# Nanobody interface with a class-I glutamine amidotransferase

Target, glutamine amidotransferase class-I from Oleiphilus messinensis: MAVAPDALVLSGGNDINEYSLRDRTEFALLNWAQARQLPVLGICRGMQLMATWAGTTLISIAGHVDTRHELNFIGNQDGLVAGIPREVNSYHNHAVRDCPEGFYVLAESADAVIEAIAHRQLNWQACMWHPEREPAFNLVDINRIRKLFGITS

Starting nanobody, numbered sequentially along the chain: QVQLQESGGGVVGPGGSLRLACAFSGRTDDLLREAWFRQTPGEERDFVAAIIVMTGRTSYGDFVEGRFTITRDNAKNTVNLQMNFLKPEDTADYYCAAAEGVVPLDELDYWGQGTQVTVSS

The two are predicted to dock like this:
Amino acid sequence: MAVAPDALVLSGGNDINEYSLRDRTEFALLNWAQARQLPVLGICRGMQLMATWAGTTLISIAGHVDTRHELNFIGNQDGLVAGIPREVNSYHNHAVRDCPEGFYVLAESADAVIEAIAHRQLNWQACMWHPEREPAFNLVDINRIRKLFGITS
Amino acid sequence: QVQLQESGGGVVGPGGSLRLACAFSGRTDDLLREAWFRQTPGEERDFVAAIIVMTGRTSYGDFVEGRFTITRDNAKNTVNLQMNFLKPEDTADYYCAAAEGVVPLDELDYWGQGTQVTVSS
């Protein structure tokens, strides 16, 4: 029988100031996923890895650790219809400086920090919040992730 | 251990061009990102350009405005910065840098000693 489609989820991270075999391995996995056009989801550090892989840079920021903030969806429709929650958790002290080439911004915080991106051609998305850390699963996040991976029901 | 050696600095008139090179030696197989920075005395380092070793993807500081190009020669294990349309404000010490992991650009692991670029008016 046919093998189910593979997908890649990048989540969690290493100590920011140490070289990590994981970072190099995850870059190789992104190359592999691109060649096979597999869907990819990056969460928090996973978004930073995807953006760096695509050529952009990280900067240090303040005010985004152990807090909540509202998201501004970048588009012409309601963010909830597009699968972007109105308010999310935040646990990061680094941010993507510029939207990486080949991607577009889905959401920003009020201070214009990039919080979610999507690839223009590939089934790749990433966000800086942790859907898994919400007290109750947000259906908006769940539905967006299901659509990304082609999972119905 | 990684060693970085810059070359190609010098004096040029406004509108001129220079090509900087950075040779990497030692245990370089693990490098993920290579970059150029510049610094004037008494100021913080400014990001100039970076390249992802594995993919060749690049990024540039805002002040570059299309005037500089970073490239990597994998056979020579060097990264180059072609600087065109130089302005007096581009006068600085230029440093190459590298990291083995995904870190902010101000937290790279390895730094060269720098090469001076002077654009005299």
């Amino acid at each position: 029988m046919a093998v189910a489609p593979d997908a890649l989820v990048l989540s969690g991270g290493n100590d920011i100031n140490e070289y990590s075999l994981r970072d190099r391995t995850e870059f190789a996995l992104l190359n592999w996923a691109q060649a096979r056009q597999l869907p990819v989801l990056g969460i928090c550090r996973g978004m930073q890895l995807m953006a760096t892989w695509a050529g952009t840079t990280l900067i240090s920021i303040a005010g985004h650790v152990d807090t909540r903030h509202e998201l501004n969806f970048i588009g012409n429709q309601d963010g909830l219809v597009a699968g972007i929650p109105r308010e999310v958790n935040s646990y990061h002290n680094h941010a993507v400086r510029d939207c990486p080439e080949g991607f577009y911004v889905l959401a920003e915080s009020a201070d214009a920090v990039i919080e979610a991106i999507a690839h223009r051609q590939l089934n790749w998305q990433a966000c800086m919040w942790h859907p898994e850390r919400e007290p109750a699963f947000n259906l908006v996040d769940i539905n967006r992730i299901r659509k990304l991976f082609g999972i119905t029901s | 251990q990684v060693q970085l050696q810059e070359s190609g600095g010098g004096v040029v008139g406004p509108g001129g061009s220079l090509r900087l090179a950075c040779a990497f030696s030692g245990r370089t197989d693990d490098l993920l990102r290579e970059a150029w920075f510049r610094q004037t005395p008494g100021e913080e380092r400014d990001f100039v350009a970076a390249i992802i070793v594995m993919t060749g993807r690049t990024s540039y500081g805002d002040f570059v405005e299309g005037r500089f190009t970073i490239t990597r020669d994998n056979a020579k294990n060097t990264v180059n910065l072609q600087m065109n349309f130089l302005k007096p404000e581009d006068t600085a010490d230029y440093y190459c840098a590298a990291a083995e992991g995904v870190v902010p650009l101000d937290e790279l692991d390895y730094w060269g000693q720098g090469t001076q670029v002077t654009v005299s008016s």

All structures and binding effects here were computed rather than measured, and may be mistaken.

## CDR3 and the neighbouring loops

Trial 1 introduced R33Q/V103T/P104A. In CDR1, R33 had grazed target T52, T56 and T57. In CDR3, V103 had brushed target I16, N17 and L58, while P104 rested against L58, I59 and H94. The sequence containing these mutations was predicted to bind much more tightly and became the template. A104 kept proline's partners, and Q33 and T103 touched the target only lightly. The contacts did not explain the gain.

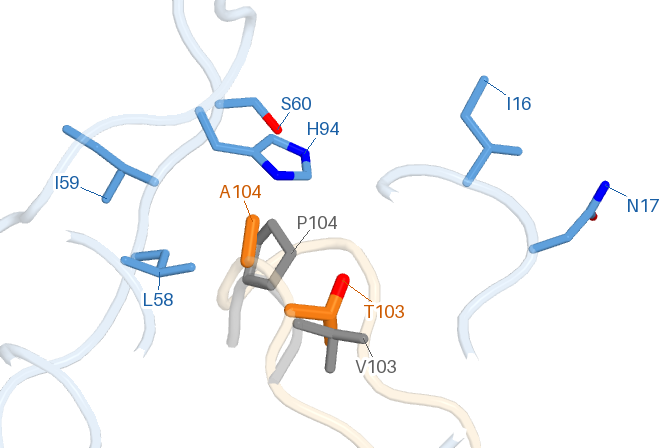
P104A and V103T near target L58, I59, S60 and H94, with old side chains gray, new ones orange and target residues blue. In every panel, a dashed line is a polar contact in that particular model; the discussion ignores those that don't recur across predictions.

Trial 2 made I52L/S59G/D106G. In CDR2, I52 had packed against target F27 and S59 had skimmed G55 to T57, while D106 in CDR3 hydrogen-bonded to target S60. According to the structural model, the mutations greatly decreased binding, so the template stayed. L52 added target T52, but G106 had no stable contact. The missing hydrogen bond and the flexibility of two new glycines were plausible costs.

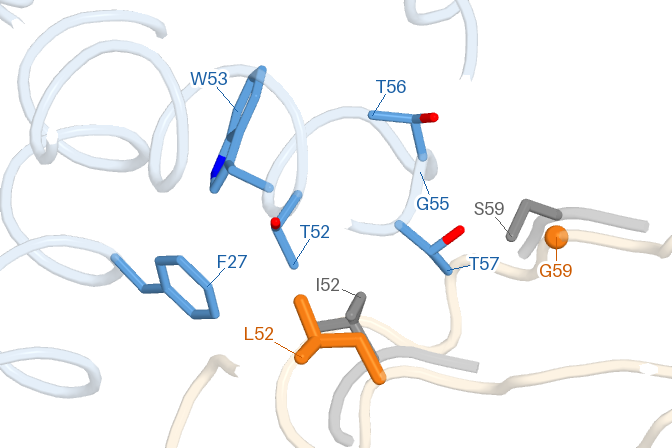
I52L and S59G near target F27, T52 and G55 to T57.

Trial 3 made A50G/G101P/D106S. A50 had lightly touched target T57, G101 had lain near target S20 and D23, and D106 had bonded to S60. The substitutions sharply reduced predicted affinity and were dropped. The variant could not be placed reliably on the target, leaving its contacts unknown. Proline may have distorted CDR3, though any of the mutations could have contributed.

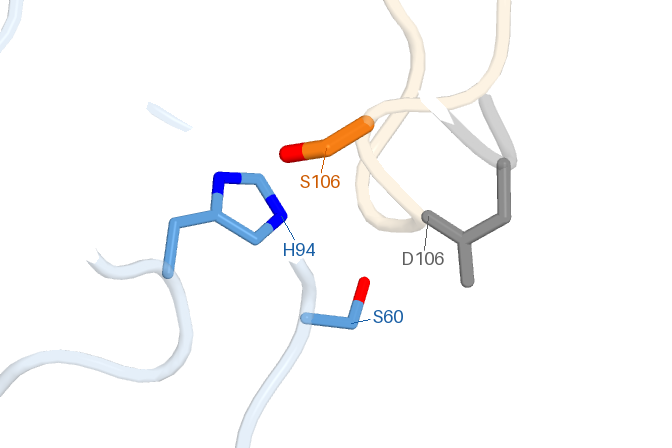
D106S near target S60 and H94, with the variant laid onto the template's pose.

Trial 4 made L32F/G101T. L32 in CDR1 had leaned on target F27, and G101 had grazed S20 and D23. With both in place, the binder appeared to roughly match the template in the model, and neither was kept. F32 spread across target D23, R24 and F27, and T101 met Y19 and hydrogen-bonded to D23 and R45. Binder D30 lost its salt bridge to target R24, perhaps offsetting these additions.

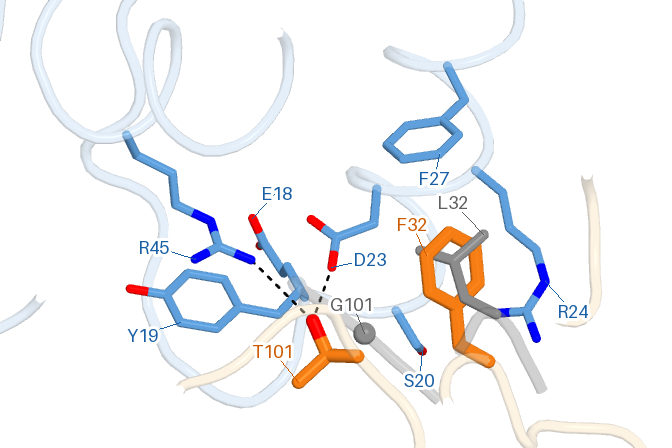
L32F and G101T near target Y19, D23, R24, F27 and R45.

## CDR2 and the target surface from F27 to S60

Trial 5 made S59R/E100Q. S59 had skimmed target G55 to T57, and E100 in CDR3 had brushed target S20 and R24. The sequence containing this pair was predicted to bind more loosely and was set aside. R59 bonded to the backbone of target G55 and formed a salt bridge with D98, but binder A104 came away from target H94. The long arginine may have shifted how the binder sat.

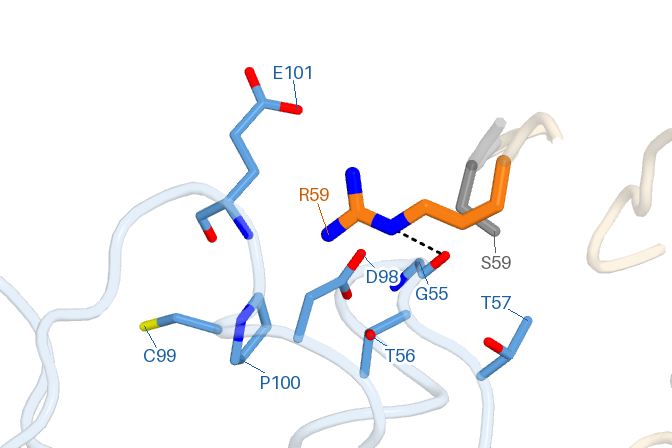
S59R near target G55, T56, T57 and D98.

Trial 6 made I52L/T55S/T103I. I52 had rested on target F27, while T55 had only grazed target W53, and T103 target L58 and H94. In the structural model, binding was essentially unaffected, and the template remained. L52 reached target F27, T52 and W53, S55 lost steady contact, and I103 stayed peripheral. This suggested that leucine at 52 was tolerable and had not driven the decline in trial 2.

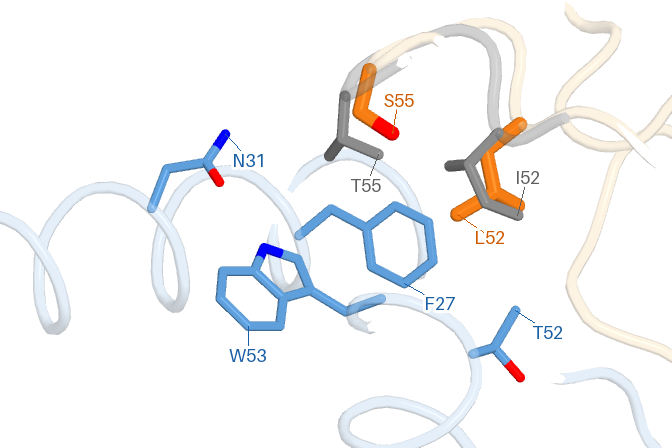
I52L and T55S near target F27, T52 and W53.

Trial 7 made M54I/T103V. M54 had packed against target R24 and F27, and T103 had brushed L58 and H94. The substitutions were about neutral for predicted affinity and were not retained. I54 kept only target F27, and V103 grazed L58. Since restoring valine cost little here, the gain in trial 1 probably owed more to R33Q or P104A.

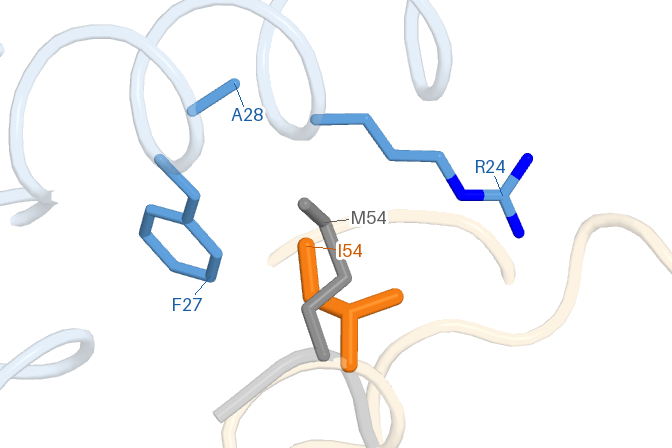
M54I near target R24, F27 and A28.

Trial 8 made T103V/A104M. T103 had lain at the edge of the interface by target L58 and H94, and A104 had nestled against L58, I59 and H94. With these in place, the modelled binder fell far short of the template, which was kept. M104 contacted target S60 and H94 but left L58 and I59, while binder D106 and E107 lost their hydrogen bonds to S60 and H94, respectively. As T103V had been tolerated in trial 7, methionine was probably too bulky.

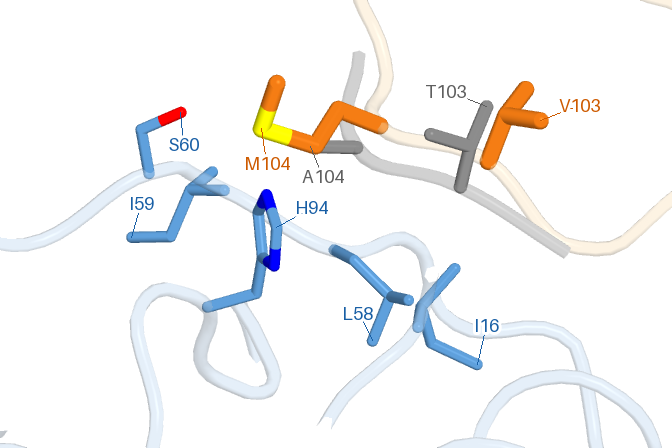
A104M and T103V near target L58, I59, S60 and H94.

Trial 9 made R57L/A104S/D106S. R57 in CDR2 had lain against target A54 and G55, A104 against L58, I59 and H94, and D106 had bonded to S60. The resulting sequence was predicted to bind more loosely and was discarded. L57 kept only target A54, S104 lost H94, and S106 preserved the bond to S60. Binder V102 also lost its backbone hydrogen bond to target R45, hinting at a displaced CDR3, but no single cause stood out.

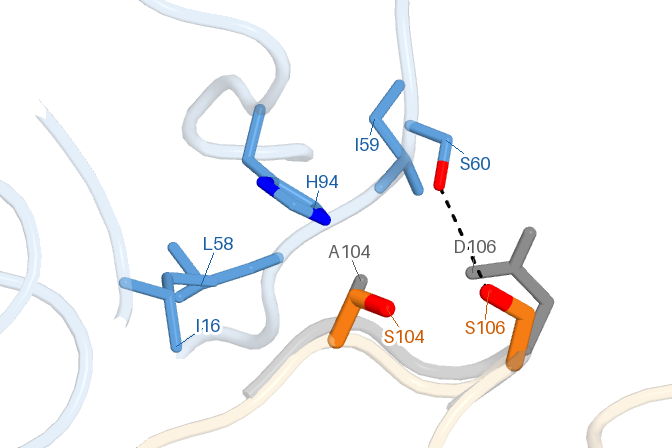
A104S and D106S near target L58, I59, S60 and H94.

Trial 10 made I52V/R57K. I52 had contacted target F27, and R57 target A54 and G55. According to the structural model, the pair increased binding, and this design became the template. V52 still met target F27, while K57 lay against W53 and A54. The slimmer side chains may have let CDR2 settle more comfortably, although the contacts changed little.

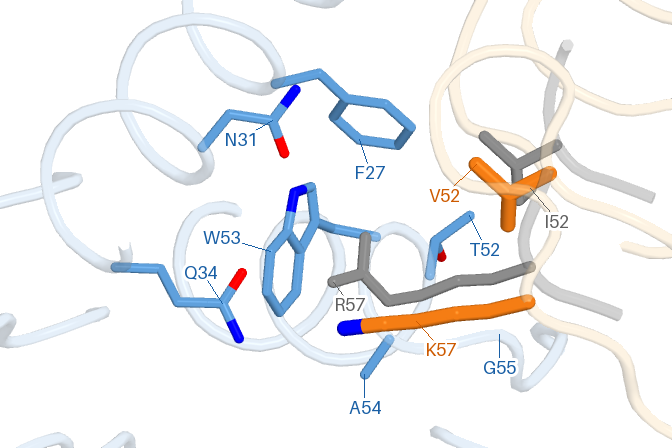
R57K and I52V near target F27, W53, A54 and G55.

Trial 11 made D30N/S59R. D30 in CDR1 had formed a salt bridge with target R24, and S59 had bonded to the backbone of target G55. The substitutions reduced predicted affinity and were rejected. N30 hydrogen-bonded to R24 without the charge pairing, and R59 again paired with target D98. Binder Y60 lost its backbone bond to target R97, and A104 again left H94. The repeat suggested that arginine at 59 disturbed the surrounding fit.

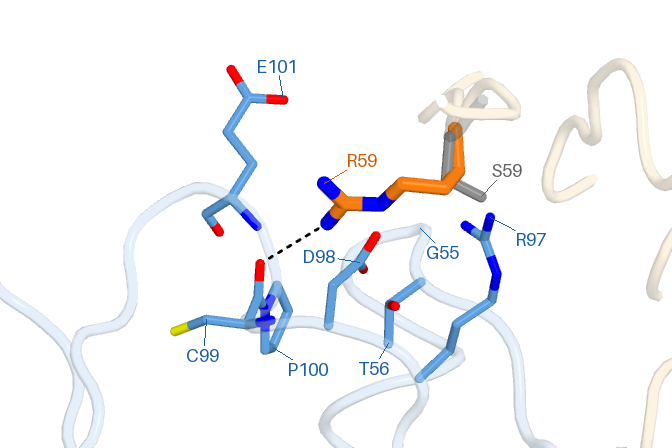
S59R near target G55, T56, R97 and D98.

## CDR1, CDR3 and the target's D23 helix and L58 strand

Trial 12 made T58L/G101V/L105Y. T58 had grazed target G55, and G101 target D23. L105 had packed on target T57 and shared a backbone hydrogen bond with L58. With these mutations, the binder appeared to underperform the template in the model, so none was adopted. L58 of the binder remained marginal, and V101 reached target Y19 and S20. Y105 kept the backbone bond but moved from target T57 to I59, and binder Y60 lost its bond to R97. The ring may have fitted poorly.

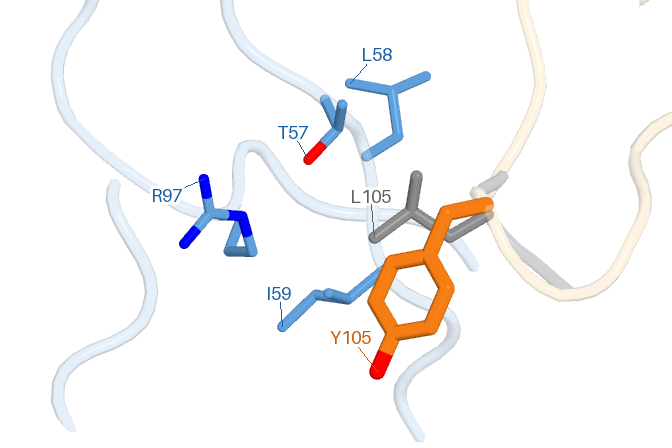
L105Y near target T57, L58, I59 and R97.

Trial 13 made K57R/V102I. K57 had touched target W53 and A54. V102 had sat among target D23, F27, L49 and T52, with a backbone bond to D23. The sequence containing both was predicted to bind about as tightly, and the template stood. R57 kept lysine's partners, and I102 extended to target R45, Q48 and L58. This largely hydrophobic site apparently had room for isoleucine, though K57R could have masked a benefit.

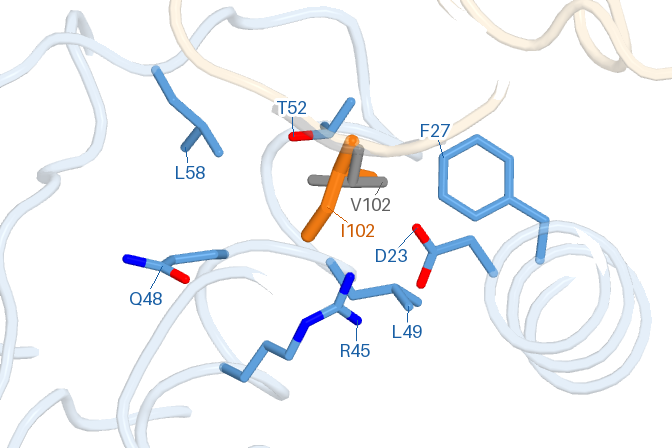
V102I among target D23, F27, R45, Q48, L49, T52 and L58.

Trial 14 made D29Y/L32V/G101E. D29 had brushed target R24, L32 had packed against D23, R24 and F27, and G101 had grazed D23. The structural model indicated increased binding, making this the new template. Y29 lay against target R24 and hydrogen-bonded to it, V32 kept leucine's partners, and E101 lightly touched D23 and R45. Binder D30 now formed a salt bridge with target R22. Engaging both arginines may have helped, but the mutations were not tested separately.

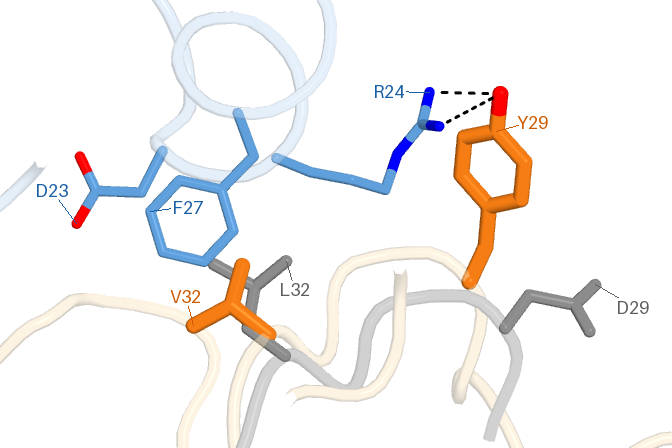
L32V and D29Y near target D23, R24 and F27.

Trial 15 made Y29L/A104L/L105F. Y29 had engaged target R24, A104 had contacted target I59, S60 and H94, and L105 had met T57 and bonded to the L58 backbone. The substitutions greatly reduced predicted affinity and were not kept. L29 only grazed R24, F105 lost the backbone bond, and D106 lost its bond to S60. L104 added target L58, but its bulk probably pushed the loop out of place, as methionine's seemed to.

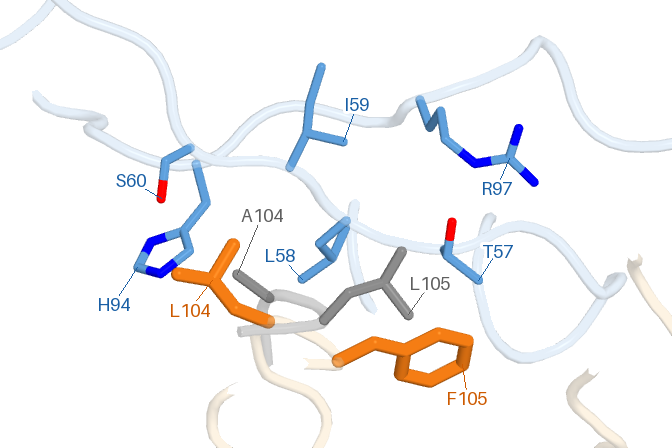
A104L and L105F near target T57, L58, I59, S60 and H94.

Trial 16 made D30N/V32A/E101Y. D30 had paired with target R22, V32 had packed against D23, R24 and F27, and E101 had brushed D23 and R45. With these in place, the binder was predicted to fall far below the template, which remained. Y101 reached target Y19, but N30 lost the salt bridge, A32 made no stable contact, and Y29 left R24. CDR1 seemed to have lost much of its hold.

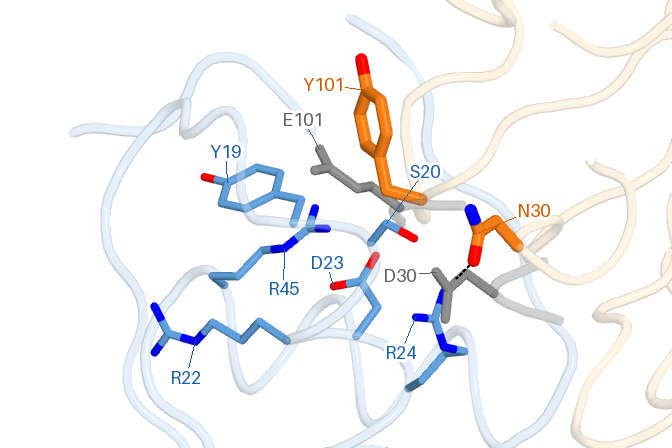
D30N and E101Y near target Y19, S20, R22 and R24.

Trial 17 made T58S/A104S. T58 had skimmed target G55, and A104 had contacted target I59, S60 and H94. The sequence containing them had essentially unchanged predicted binding and was not adopted. S58 stayed marginal. S104 hydrogen-bonded to target S60 and H94, while binder E107 lost its bond to S60, possibly an even trade. Serine thus seemed small enough, making it a less likely cause of the decline in trial 9.

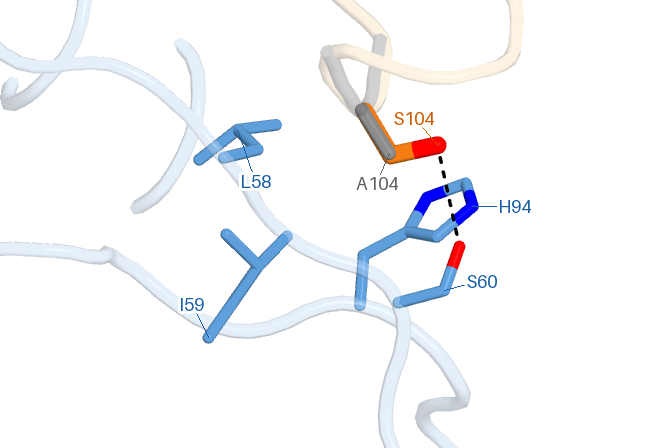
A104S near target L58, I59, S60 and H94.

## The interface as a whole

The best design came from trial 14 and carried D29Y/L32V/R33Q/I52V/R57K/G101E/V103T/P104A. It was predicted to bind far better than the starting nanobody, with moderate confidence in the modelled interface.

Its sequence was: QVQLQESGGGVVGPGGSLRLACAFSGRTYDLVQEAWFRQTPGEERDFVAAIVVMTGKTSYGDFVEGRFTITRDNAKNTVNLQMNFLKPEDTADYYCAAAEEVTALDELDYWGQGTQVTVSS

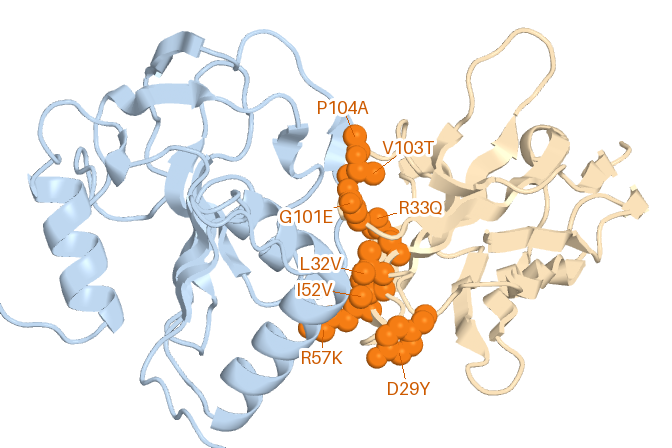
The final complex, with the target pale blue, the binder pale orange and side chains that differ from the start as orange spheres.

In CDR3, the predictions favored valine or isoleucine at 102, against target F27, L49 and T52, with its backbone bonded to D23. They favored a small residue, alanine or serine, at 104 beside target I59 and H94, and leucine at 105 with its backbone paired to target L58. D106 and E107 supplied hydrogen bonds to target S60 and H94.

In CDR1 and CDR2, they favored tyrosine at 29 and aspartate at 30 for target R24 and R22, and hydrophobic side chains at 32, 52 and 54 around target F27. Lysine or arginine suited 57, and serine at 59 bonded to target G55, next to the Y60 backbone bond with target R97.

The clearest thing to avoid was bulk at 104. Designs with arginine at 59, an aromatic ring at 105, alanine at 32, or a replacement for D30 or D106 also had weaker predicted binding, although each carried other mutations. New contacts tended to bring no predicted gain when they came at the expense of existing ones.